The target is archaeal translation initiation factor 1A 1.

Target sequence: MTLADLKKPTSRATPSTEETFTRVRTPRRENNEILATVESLLGANRLRLRCMDGVVRMGRIPGSMKKKTWIREGDVVIVVPWEFQNEKADVIWKYTRPQVDWLERKGYLKG

Starting binder sequence: QPPYAEFYAFMRRPPGLYAEFQRYQRGWSRALDAGKTDSPEYQRLSRELNRFWDAWEAARAAQ

All structures and effects described here come from computational prediction, and none has been confirmed by experiment.

The first round changes the starting binder by Leu32→Phe and Asp54→Asn, which the model suggests lowers affinity. Leu32, in the binder's second helix, lies against target Arg46 and Lys88, while Asp54, in the third, only grazes target Ser64. The variant cannot be placed reliably. An aromatic ring may crowd the leucine's site, but the two changes cannot be separated, and the starting design remains the baseline.

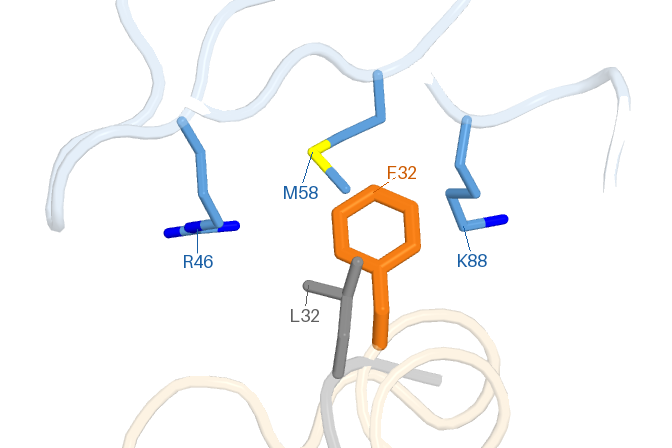
Leu32→Phe beside target Arg46, Met58 and Lys88, with the old side chain in gray, the new one in orange and target residues in blue. Here and below, any dashes link polar atoms that lie close in one sampled model; the text goes by what most predictions agree on, which may be fewer bonds.

Tyr18→Arg with Trp53→Tyr brings a predicted loss in affinity. In the baseline, Tyr18 of the second helix hydrogen-bonds to target Glu83, and Trp53 of the third rests on target Pro62 and Asp90. Arginine could in principle pair with the glutamate, and tyrosine is still aromatic, yet no dependable binding position emerges.

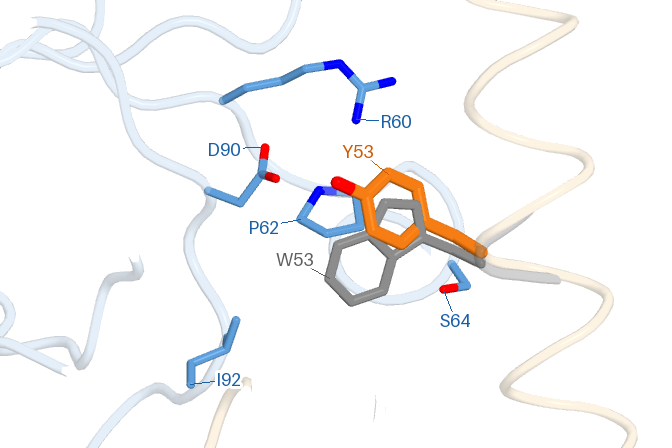
Trp53→Tyr, laid onto the earlier design's pose, with target Pro62, Asp90 and Ile92.

Applying Ala5→Lys and Tyr18→Ile is expected to yield a looser binder. Ala5, in the N-terminal loop, brushes target Arg25, Asn31, Glu33 and Ile92. Lysine adds length and charge there, while isoleucine lacks the hydroxyl that Tyr18 offers target Glu83. Either could matter, and the variant's placement is uncertain.

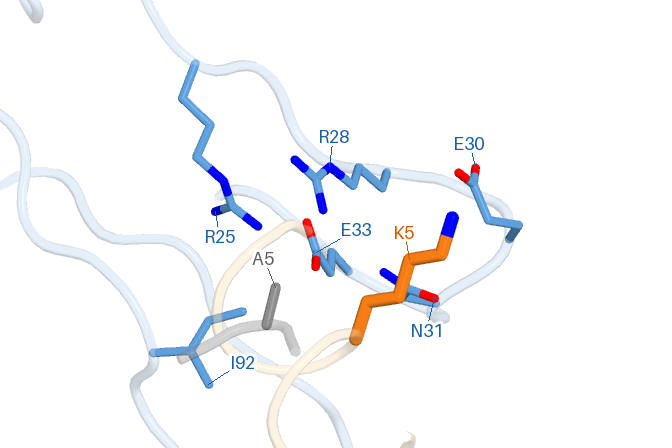
Ala5→Lys, laid onto the earlier design's pose, near target Arg25, Asn31, Glu33 and Ile92.

After Arg26→Glu, the binder is predicted to hold the target more loosely than the baseline does. This second-helix arginine has no persistent target contact, so no lost interaction explains the result. Charge reversal may disturb the helix or the wider electrostatics, but the modelled complex is too uncertain to tell.

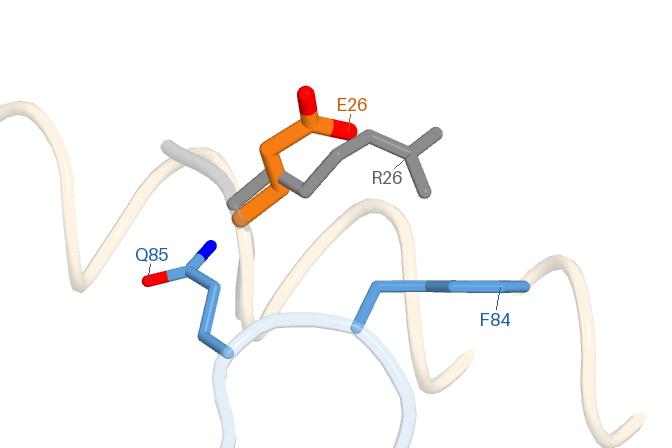
Arg26→Glu near target Phe84 and Gln85.

The next round evaluates Phe10→Trp, which hurts computed binding. Phe10, in the first helix, makes no regular contact with the target, and the variant has no trustworthy pose. The contacts offer no explanation, although a larger ring might upset the binder's own packing.

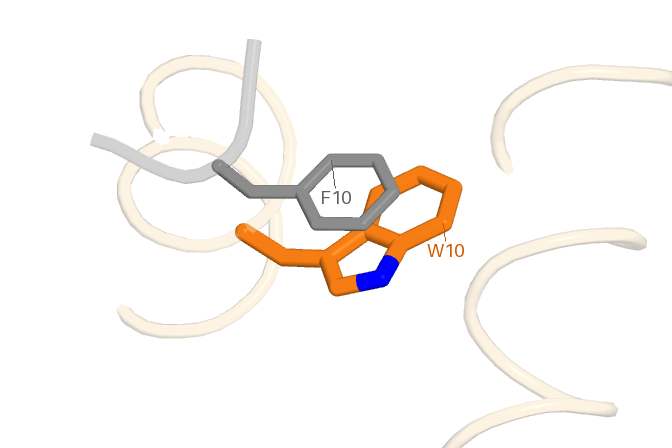
Phe10→Trp, with no target residue close enough to be drawn.

The model suggests that Gln22→Asn with Trp28→Arg leaves affinity lower than before. Both sit in the second helix, where Gln22 hydrogen-bonds to target Glu83 and touches Phe84, and Trp28 packs against target Arg46, Arg60, Trp82 and Lys88. Asparagine may fall short of its partners, and arginine brings positive charge to an already basic patch. The variant docks without confidence, so neither idea can be checked.

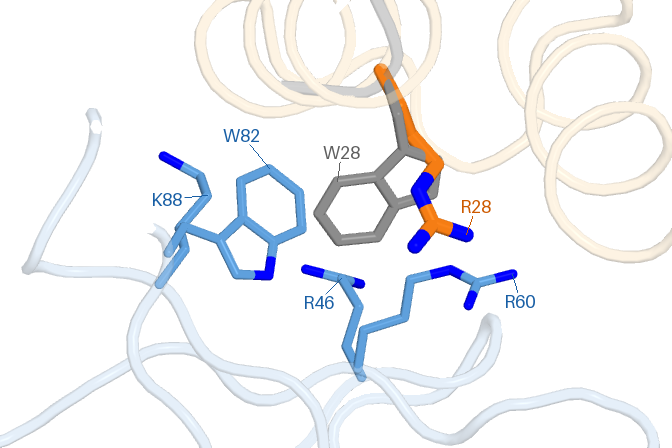
Trp28→Arg, laid onto the earlier design's pose, among target Arg46, Arg60, Trp82 and Lys88.

The Asn50→Asp variant shows a large predicted gain in affinity. Asn50, in the third helix, hydrogen-bonds to target Arg60 and the backbone of Gly63. Aspartate keeps the backbone bond and forms a salt bridge with Arg60, so the likely benefit is a complementary charge in nearly the same shape. Elsewhere, binder Gln1 and Tyr18 gain packing against target Lys94 and Glu83, respectively, while binder Tyr42 loses its hydrogen bond to target Ala44. This variant becomes the baseline.

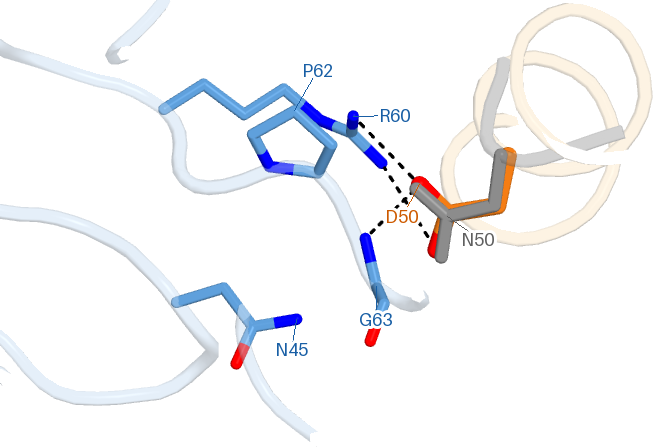
Asn50→Asp with target Arg60, Pro62 and Gly63.

Pro2→Ile, applied to this baseline, yields a looser binder in the prediction. The N-terminal proline only skims target Lys68 and Trp93, and isoleucine similarly skims target Arg25. Nearby, binder Gln1 leaves target Lys94, and binder Tyr4 loses its hydrogen bond to the backbone of target Met65. Proline's rigidity may help to position the loop.

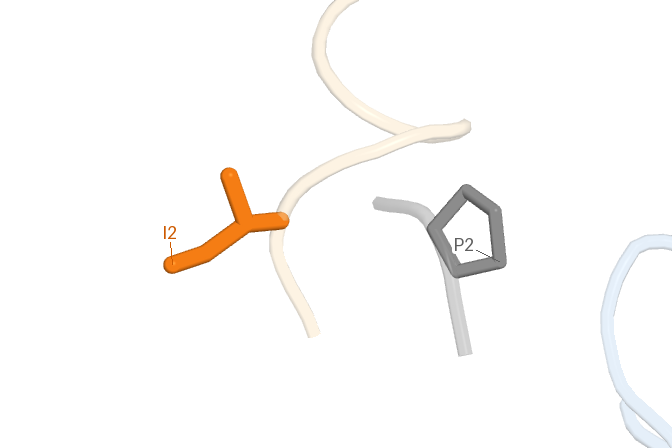
Pro2→Ile, with the old binder laid onto the new pose and no target residue near enough to draw.

After Arg12→Tyr, the modelled hold on the target is far looser. Arg12 extends from the first helix to form a salt bridge with target Glu83, whereas tyrosine finds no stable partner and the binder shifts. Binder Tyr18 gains a hydrogen bond to Glu83, but this apparently cannot replace the charge pair.

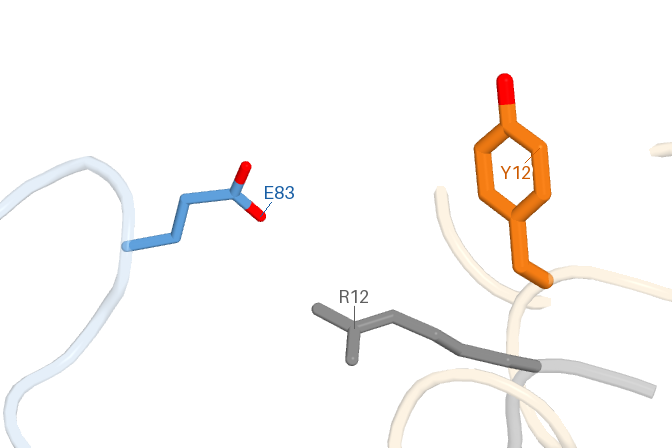
Arg12→Tyr with target Glu83.

Ala31→Leu together with Trp53→Glu severely hurts predicted binding. Position 31, in the second helix, has no lasting target contact with either side chain. Glu53 hydrogen-bonds to target Ser64 but gives up the tryptophan's packing on target Pro62 and Asp90, and the binder moves. Losing a broad ring and placing an acid near Asp90 are plausible causes, though the leucine may contribute.

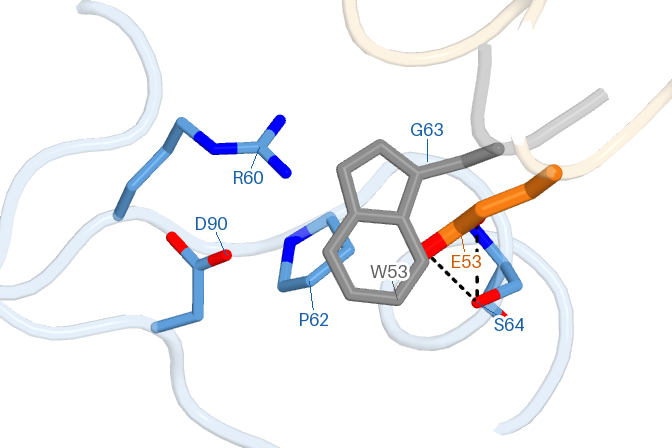
Trp53→Glu with target Arg60, Pro62, Ser64 and Asp90.

The model suggests that Trp28→Gln with Glu57→Asn leaves affinity much lower. Glutamine cannot match the surface that Trp28 spreads over target Arg46, Met58, Arg60, Trp82 and Lys88. Glu57, in the third helix, hydrogen-bonds to target Ser64 and pairs with target Lys68, a salt bridge unavailable to neutral asparagine. No reliable complex results, and the loss cannot be apportioned.

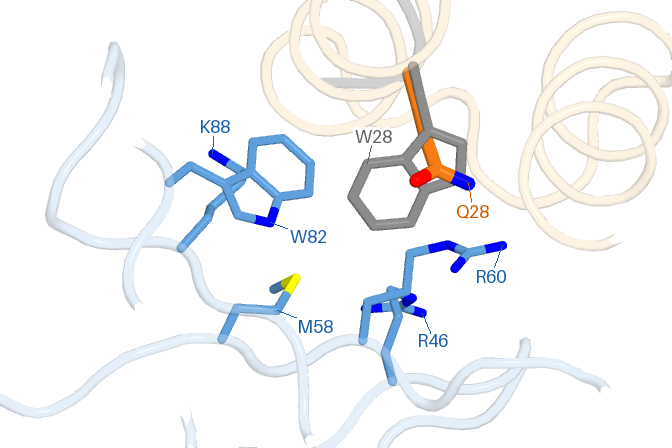
Trp28→Gln among target Arg46, Met58, Arg60, Trp82 and Lys88.

Pro2→Gly gives a computed loss in affinity. Like isoleucine, glycine makes only glancing contact with target Arg25, and binder Gln1 again parts from target Lys94. That a bulky and a minimal residue behave alike suggests that proline's backbone constraint matters more than its size.

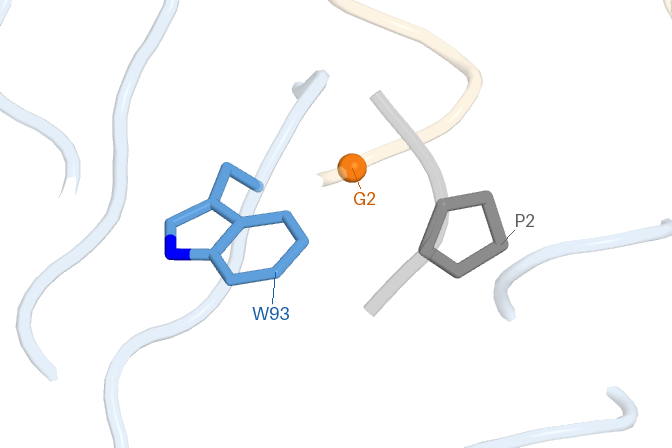
Pro2→Gly near target Trp93, with the old binder laid onto the new pose.

Leu32→Val is predicted to yield a binder about equivalent to the baseline. Both side chains pack against target Arg46 and Met58, so the smaller hydrophobic group seems sufficient. Binder Thr37 and Tyr42 pick up contacts with target Arg46 and Ala44, respectively, without net benefit, and the baseline keeps its leucine.

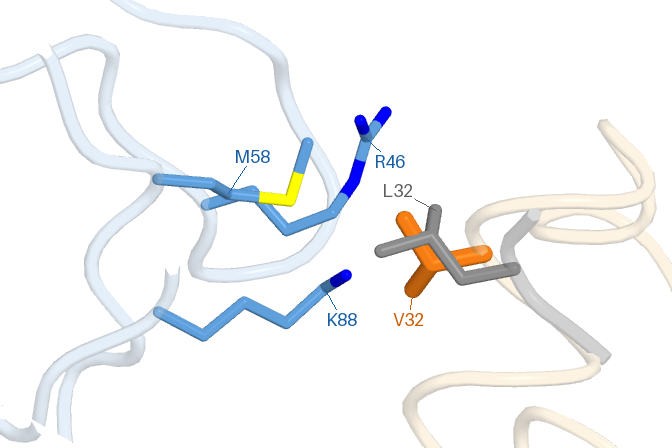
Leu32→Val with target Arg46, Met58 and Lys88.

After Asp50→Gly, the binder is expected to hold the target far more loosely. Glycine removes the side chain that pairs with target Arg60 at the site bonded to the Gly63 backbone, and it may also destabilize the helix. The variant lacks a credible pose, consistent with position 50 serving as an anchor.

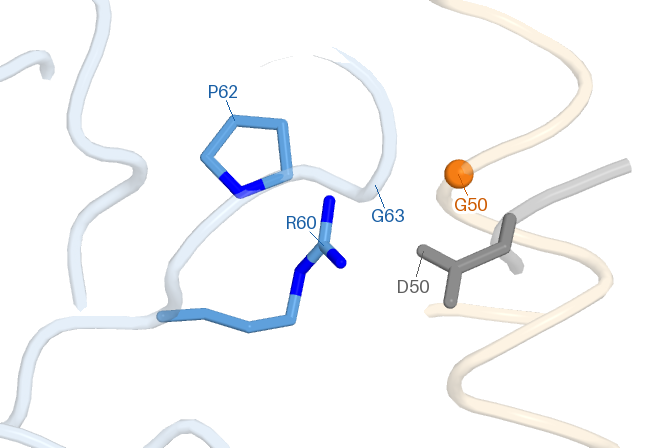
Asp50→Gly with target Arg60, Pro62 and Gly63.

Met11→Leu combined with Leu32→Val helps predicted binding. Val32 again lies against target Arg46 and Met58, while neither methionine nor leucine at position 11, in the first helix, steadily touches the target. Since valine alone is neutral, the gain seems to depend on Leu11, perhaps through packing within the binder and perhaps only alongside Val32. Binder Tyr18 gains a hydrogen bond to target Glu83, and binder Ser29 and Thr37 gain packing on target Trp82 and Arg46, respectively. Gln1 loses its target contacts, which are therefore apparently dispensable. Both changes enter the baseline.

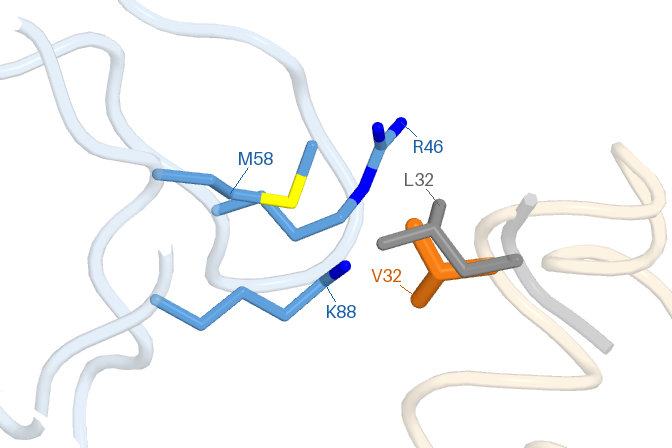
Leu32→Val beside target Arg46, Met58 and Lys88.

The model suggests that Trp53→Ile leaves affinity far lower than before. The baseline's tryptophan covers target Pro62, Asp90 and Ile92, whereas the isoleucine variant cannot be positioned with confidence. This isolated change implies that hydrophobicity is not enough and that the site needs the breadth of the indole ring, which agrees with the earlier tyrosine and glutamate variants.

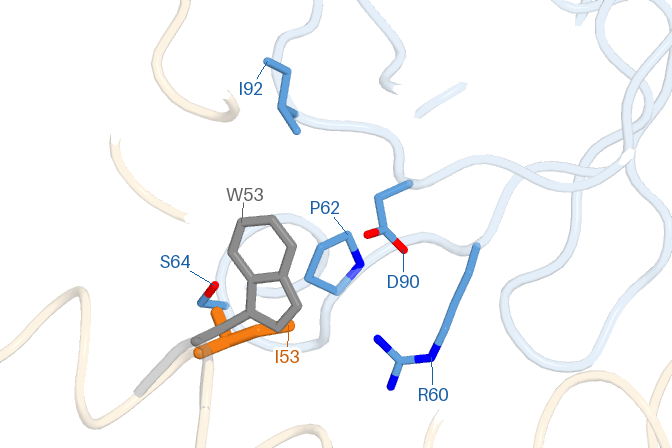
Trp53→Ile, laid onto the earlier design's pose, with target Pro62, Asp90 and Ile92.

Trp28→Gln with Ser29→Asn produces a large predicted loss in affinity. Glutamine again removes the ring from the target patch around Arg46 and Trp82. The neighboring Ser29 packs on target Trp82 and Lys88 and hydrogen-bonds to Gln85 and Lys88, an arrangement that the larger asparagine may not fit. The variant's position is unresolved, and neither change can be singled out.

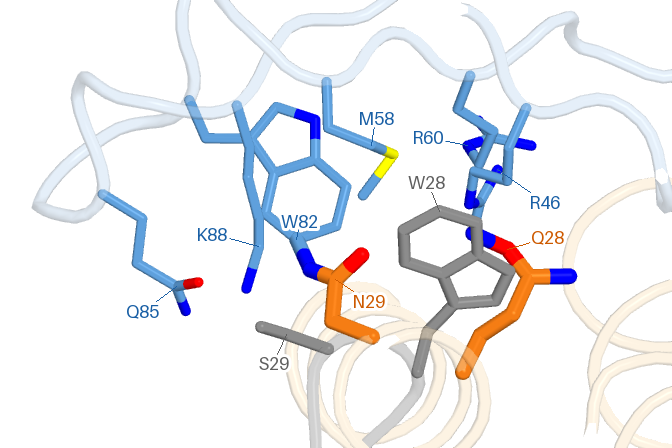
Trp28→Gln and Ser29→Asn with target Arg46, Trp82, Gln85 and Lys88.

The best design overall carries Met11→Leu, Leu32→Val and Asn50→Asp. It has a confidently modelled interface and is predicted to bind far better than the starting binder.

Final binder sequence: QPPYAEFYAFLRRPPGLYAEFQRYQRGWSRAVDAGKTDSPEYQRLSRELDRFWDAWEAARAAQ

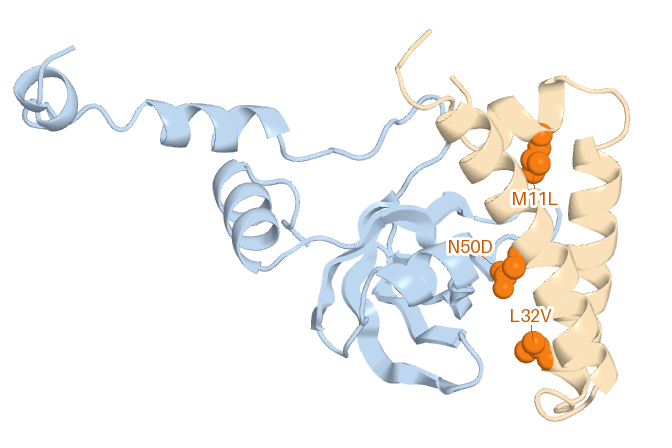
The whole final complex, with the target in pale blue, the binder in pale orange and the side chains that differ from the start as orange spheres.

Against this target, the predictions favor broad aromatic side chains flanked by matched charges. The clearest preferences in the binder are aspartate at 50 for target Arg60, arginine at 12 for target Glu83, and tryptophan at 53 over target Pro62, Asp90 and Ile92. Tryptophan also appears preferred at 28, against target Trp82, Met58 and the basic side chains around them, although it is never replaced alone. Binder Tyr18, Gln22 and Ser29 supply hydrogen bonds and Glu57 pairs with target Lys68, but their individual worth is likewise untested, as is that of the bonds from binder Tyr8 and Asp33 to target Asp90 and Lys88.

Position 32 accepts either leucine or valine. At positions with little steady target contact, the predictions favor proline at 2, phenylalanine at 10, arginine at 26 and, at least alongside Val32, leucine at 11. They disfavor shrinking the interface tryptophans, removing the charges at 12 and 50, and treating a residue as free to vary merely because it does not touch the target.